# Side-chain swaps in a minibinder against a Rhodocyclales zinc/iron-chelating domain-containing protein

The target was a zinc/iron-chelating domain-containing protein from Rhodocyclales.

Target sequence: MNKQKLRRTPPQELAVAAAGYQREAVIPHCPTCAAPCCKLDKLVLELEWAQLKGLWQLEESRKAFDKRLATGRGPIEIRPANGLYYAHSKPCPAFDAACGCTVYTTPLKPVGCSDFPVYENEGEIMADLRCEAVDLEALKAALTRDLGPDTRIKQSADRDFPFLVTLSVQR

Starting minibinder: MKKKIKSVSVKIFKTKSGSFQALLNGKDSVFIQGSNLEAVISVIIAEILDDLAKKGLKYSASYKIKNIRKSKSIQLEITLTPIK

The two are predicted to dock like this:
């Protein structure tokens, strides 16, 4: 028996598996979550103009909107920085109390929402335990189901960010 | 109220994709995901200054990036200086 057959799972496969767990376990929980992150009291979303325009249903030009922000006449929950926009402190317009995220399957979904609470990083899975929908045993079971029965998972906690759990995934 | 220079430490977790997650110390940490470190830092500072302003306290800020760790986190030290 060759003990060297185990290899690190390709990052792209891990990213797909993480997205699958979010779609199957996390997103369906959001309508009943006790502390939804989409209320943006603990999360700041990075948005490109197209996403901001779509989510906030803006009918003005970018230039006109930026002028409103600069003169204190824009939405207080939007901070411009380096050509991007950061939404904070008020609920995301795409969050619905009955359905959760209404843009989850669309291009309007902010990229940063893919990195919370479960995501691929440098060939490992990161799981953020501050999201109440994260169940590490269920996550490990989902990874084994998606990546094959020979999947081996080792868990460690991040020293600097103790709520971040790292899963090393080998096949 | 006596006005003094304050220090705030922030740890920024860097992902392989170039995205950053910024966490302030303690239980009041806020996730800030971004594609540009300078933008993430500016948003962190703005959040801190706005929270102080809600309490009637006006500060300016400067920062240093220290102890950059390629695999885990970036240490950010923010110096808050009172404004009259």

All structures and outcomes here came from comparing computed complexes, and none was measured.

1. The first mutant combined K11Y and F31W. Binder K11, on strand 1, had touched target F161 and salt-bridged to D160, while F31, on strand 3, lay against target L43, F116 and R130. Against the target, the pair made for an essentially unchanged binder in the prediction, so the starting design remained the parent, the best so far. W31 kept the same partners, and Y11 kept only F161. New hydrogen bonds from binder T15 and S17 to target D115 may have offset the lost salt bridge.

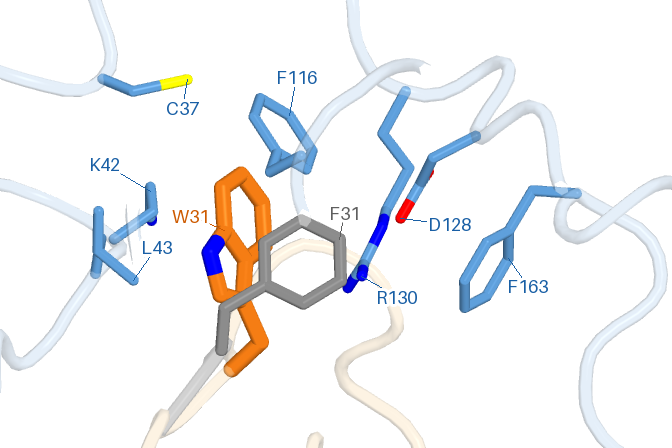
F31W near target L43, F116 and R130, with the old side chain gray, the new one orange and target residues blue. In every panel, a dashed line is a polar contact in that particular model; some don't hold up in repeat predictions, and the text doesn't count them.

2. K72Y replaced a binder loop lysine that had no consistent target partner. With this swap, the modelled complex seemed more loosely bound, and the parent stayed. Y72 only grazed target D158. Elsewhere, binder E47 lost its hydrogen bond to target H88, but that had also happened in mutant 1, so the contacts offered no clear explanation.

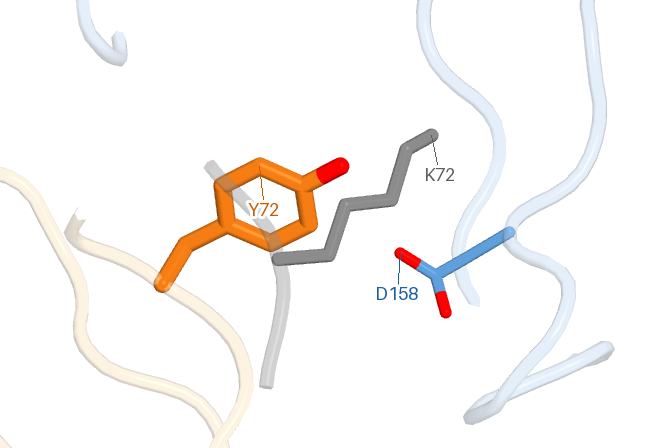
K72Y beside target D158.

3. F31L and I32V trimmed neighbors on strand 3, where F31 had touched target L43, F116 and R130, and I32 had rested on target V44. Our model suggested that the pair enhanced recognition of the target, and this became the parent. L31 retained L43 and the backbone hydrogen bonds to target K42 and V44, while V32 still met V44. Binder N25, S29 and E47 gained contacts with target F161, F163 and V44, respectively. Smaller side chains perhaps let the surfaces settle together, though neither swap was tested alone.

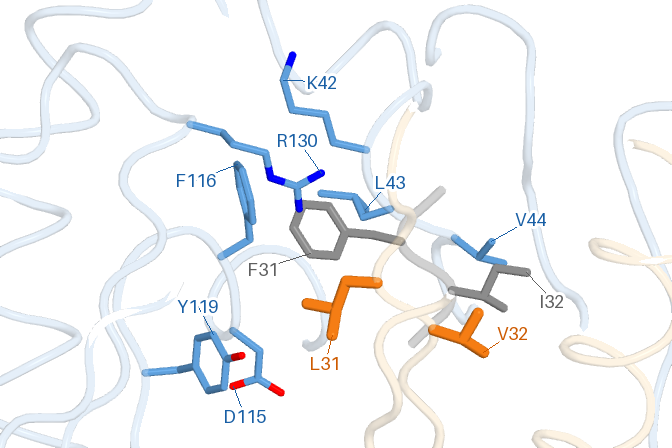
F31L and I32V with target K42, L43, V44 and F116.

4. Q21R changed a strand 2 glutamine that had leaned on target Y119. When it went into the binder, predicted affinity held, and the swap was not kept. R21 preserved that contact and reached target D115, hydrogen bonding to its backbone. The cost of ordering a long, flexible side chain may have cancelled the gain.

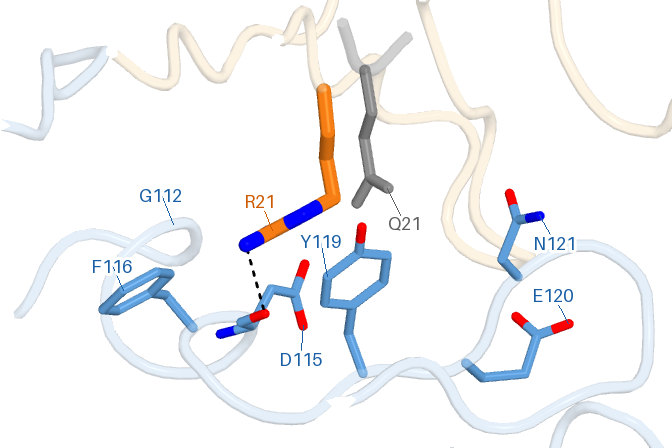
Q21R near target D115 and Y119.

5. S35D altered a binder loop serine that had hydrogen bonded to target E46 through both backbone and side chain. So here was the deal with this mutant: it was predicted to bind far worse, and was dropped. The backbone bond survived, but a carboxylate now sat beside E46 in place of a hydroxyl donor, probably turning attraction into repulsion.

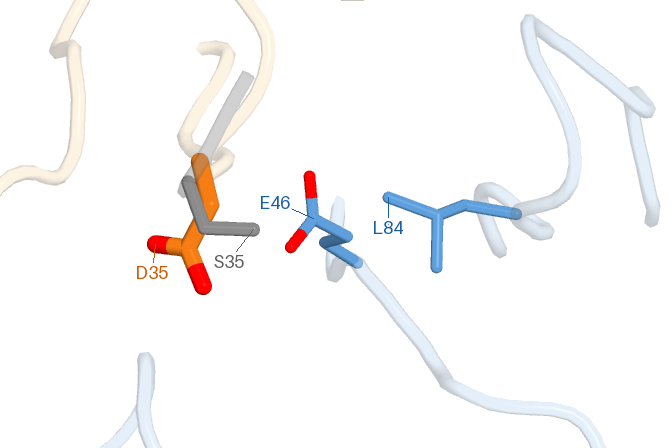
S35D with target E46 and L84.

6. V43L lengthened a helix 1 side chain that had sat against target Y86. It made for a much worse binder in the model, so valine stayed. The leucine touched target R79 as well as Y86, while binder E47 lost its salt bridge to R79 and its contact with target V44. The extra bulk likely disturbed that neighboring charge pair.

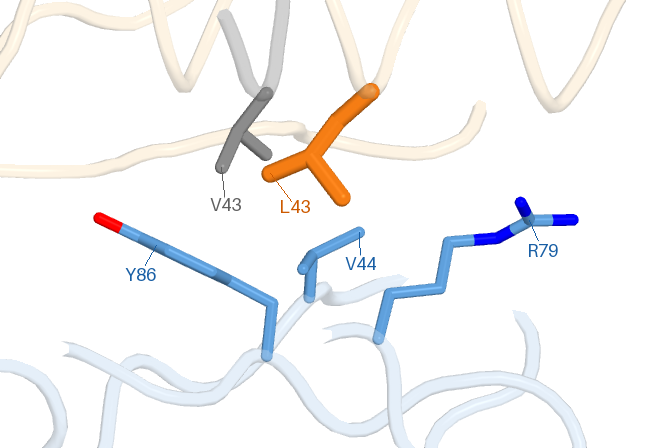
V43L among target V44, R79 and Y86.

7. Q21H returned to the strand 2 glutamine next to target Y119. With histidine there, the computed complex seemed more tightly bound, giving a new parent. H21 lay against target D115 and Y119, and binder F13, K14 and K16 picked up target M126, N121 and A15, respectively. Arginine had also reached D115 and Y119 without benefit, so the compact ring may have been better at seating nearby strand 1.

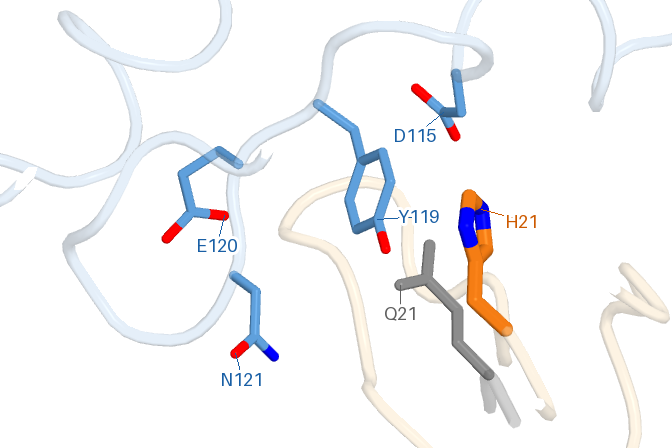
Q21H with target D115, Y119 and N121.

8. V30I and Q33M came together. Binder loop residue V30 had only skimmed the target around V44, while Q33, on strand 3, had touched target L43 and hydrogen bonded to the G112 backbone. Our model suggested improved recognition, and both swaps entered the parent. I30 now rested on target V44. M33 kept a backbone bond to V44 and lay against target G112 and F116. Added nonpolar contact plausibly outweighed the lost hydrogen bond, but the credit could not be divided.

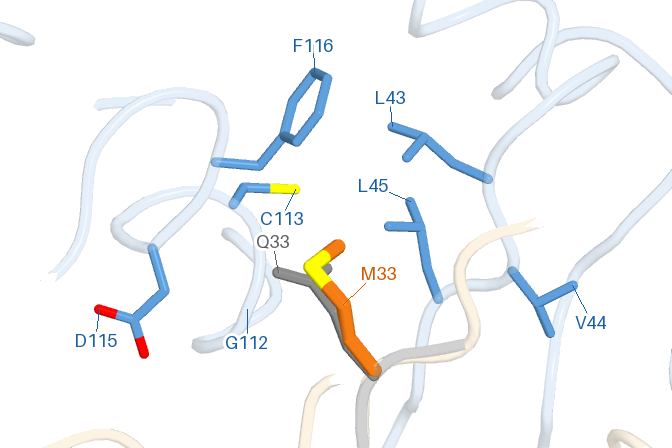
Q33M near target V44, G112 and F116.

9. L23Y on strand 2 was paired with S29N in a loop. Both old residues had touched target F161, and S29 had also met target F163 and R130. When the pair went in, expected affinity stayed about level, and the parent was retained. Y23 added a hydrogen bond to target Y119 and contacts with F163 and L164, while N29 kept serine's partners. Stripping water from the new polar groups may have used up any benefit.

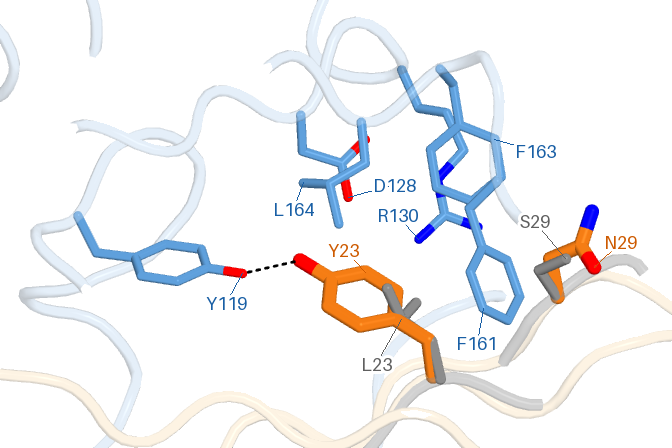
L23Y and S29N with target Y119, R130, F161 and F163.

10. V40F and A46D both fell in helix 1, where V40 had brushed target Y86 and A46 had rested on target R79. The deal here was a prediction of far weaker binding, so neither was kept. F40 still only brushed Y86, and D46 hardly met R79 despite their opposite charges. Binder K11 also lost a salt bridge to target D158. Either the bulky ring or another acid near binder E47 and D50 could have shifted the fit.

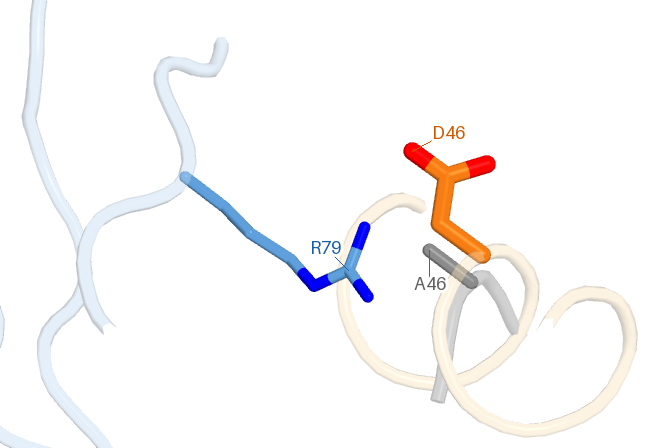
A46D beside target R79, with the old binder laid onto the new pose.

11. F13L and A39G shrank two binder residues. F13, on strand 1, had contacted target N121, M126 and L164, and A39, in helix 1, had contacted target A81, N82 and Y86. Against the target, they made for a comparable predicted binder, and the parent stood. L13 met target Y119 and N121, while G39 made only faint contact. New contacts from binder N36 to target E46 and L84 may have compensated.

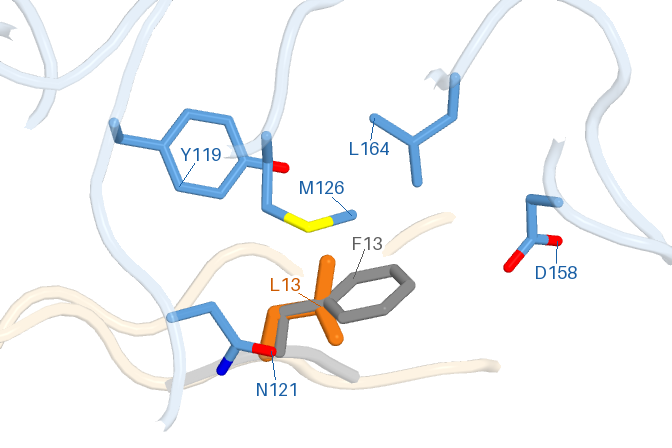
F13L among target Y119, N121, M126 and L164.

12. E47D was combined with K72Q. In helix 1, E47 had salt-bridged to target R79, hydrogen bonded to H88 and touched V44. Binder K72 by now engaged target N121 and E122 and formed a salt bridge with E124. With these swaps, the modelled complex seemed much more loosely bound, and both were discarded. The shorter D47 scarcely reached R79 or H88, and Q72 kept only E122. Losing the salt bridges was the likely cause, in unknown proportions.

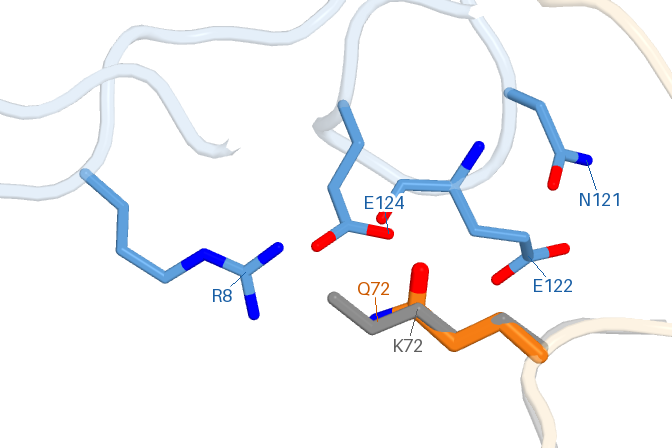
K72Q with target N121, E122 and E124.

13. A46K replaced the helix 1 alanine lying against target R79. Our model suggested little effect on recognition, so alanine stayed. K46 still touched R79, perhaps using its hydrocarbon stem while holding the like charge away.

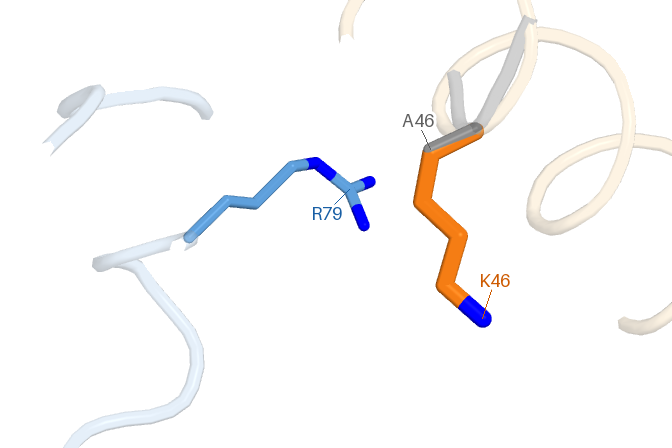
A46K beside target R79.

14. T15D came with L31V. On strand 1, T15 had hydrogen bonded to target D115 and touched Y119, while L31, on strand 3, had met target L43 and F116. When these went in, predicted affinity fell sharply, and the parent stayed. D15 lost D115, and V31 kept its backbone bonds but no longer reached F116. Repulsion between the aspartates, the shorter hydrophobe, or both could have been responsible.

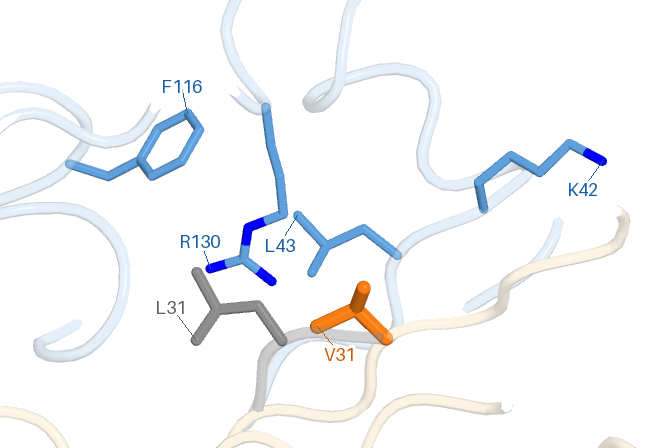
L31V with target K42, L43 and F116.

15. T15S and K16S changed strand 1 and the adjoining loop. T15 had engaged target D115 and Y119, and K16 had lain along target P11, Q12 and A15. As for this mutant, it was computed to bind about the same, and was not adopted. S15 kept the hydrogen bond to D115, and S16 added a side-chain bond to target E120, which may have balanced the lost packing.

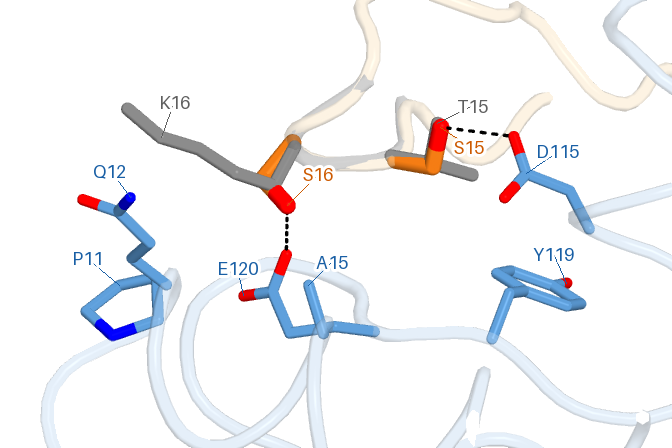
T15S and K16S near target P11, Q12, A15, D115 and E120.

The best design was mutant 8, carrying Q21H, V30I, F31L, I32V and Q33M. It was predicted to bind far better than the start, with a confidently modelled interface.

Final sequence: MKKKIKSVSVKIFKTKSGSFHALLNGKDSILVMGSNLEAVISVIIAEILDDLAKKGLKYSASYKIKNIRKSKSIQLEITLTPIK

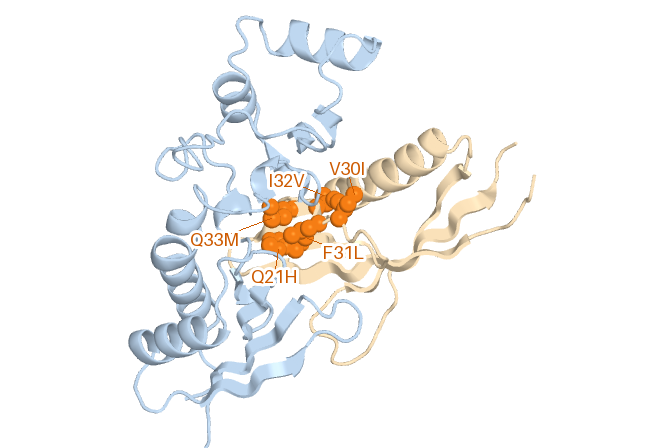
The final complex, with the target pale blue, the binder pale orange and side chains that differ from the start as orange spheres.

The predictions favored a binder whose strand 3 paired through its backbone with target K42 and V44, with medium-sized nonpolar side chains at positions 30 to 33 covering target L43, V44 and F116. Around target D115 and Y119, they favored histidine at binder position 21 and a small hydroxyl side chain at 15. The best design also kept binder S35 as a donor to target E46, compact V43 against target Y86, and the long charged E47 and K72 reaching target R79 and E124.

The clearest things to avoid were an acid at binder position 35 and extra bulk at 43, followed by tyrosine at 72. Aspartate at 15, 46 or 47, valine at 31, phenylalanine at 40 and glutamine at 72 were suspect, but appeared only in paired swaps. Extra contacts alone, as with binder R21 or Y23, did not ensure better predicted binding.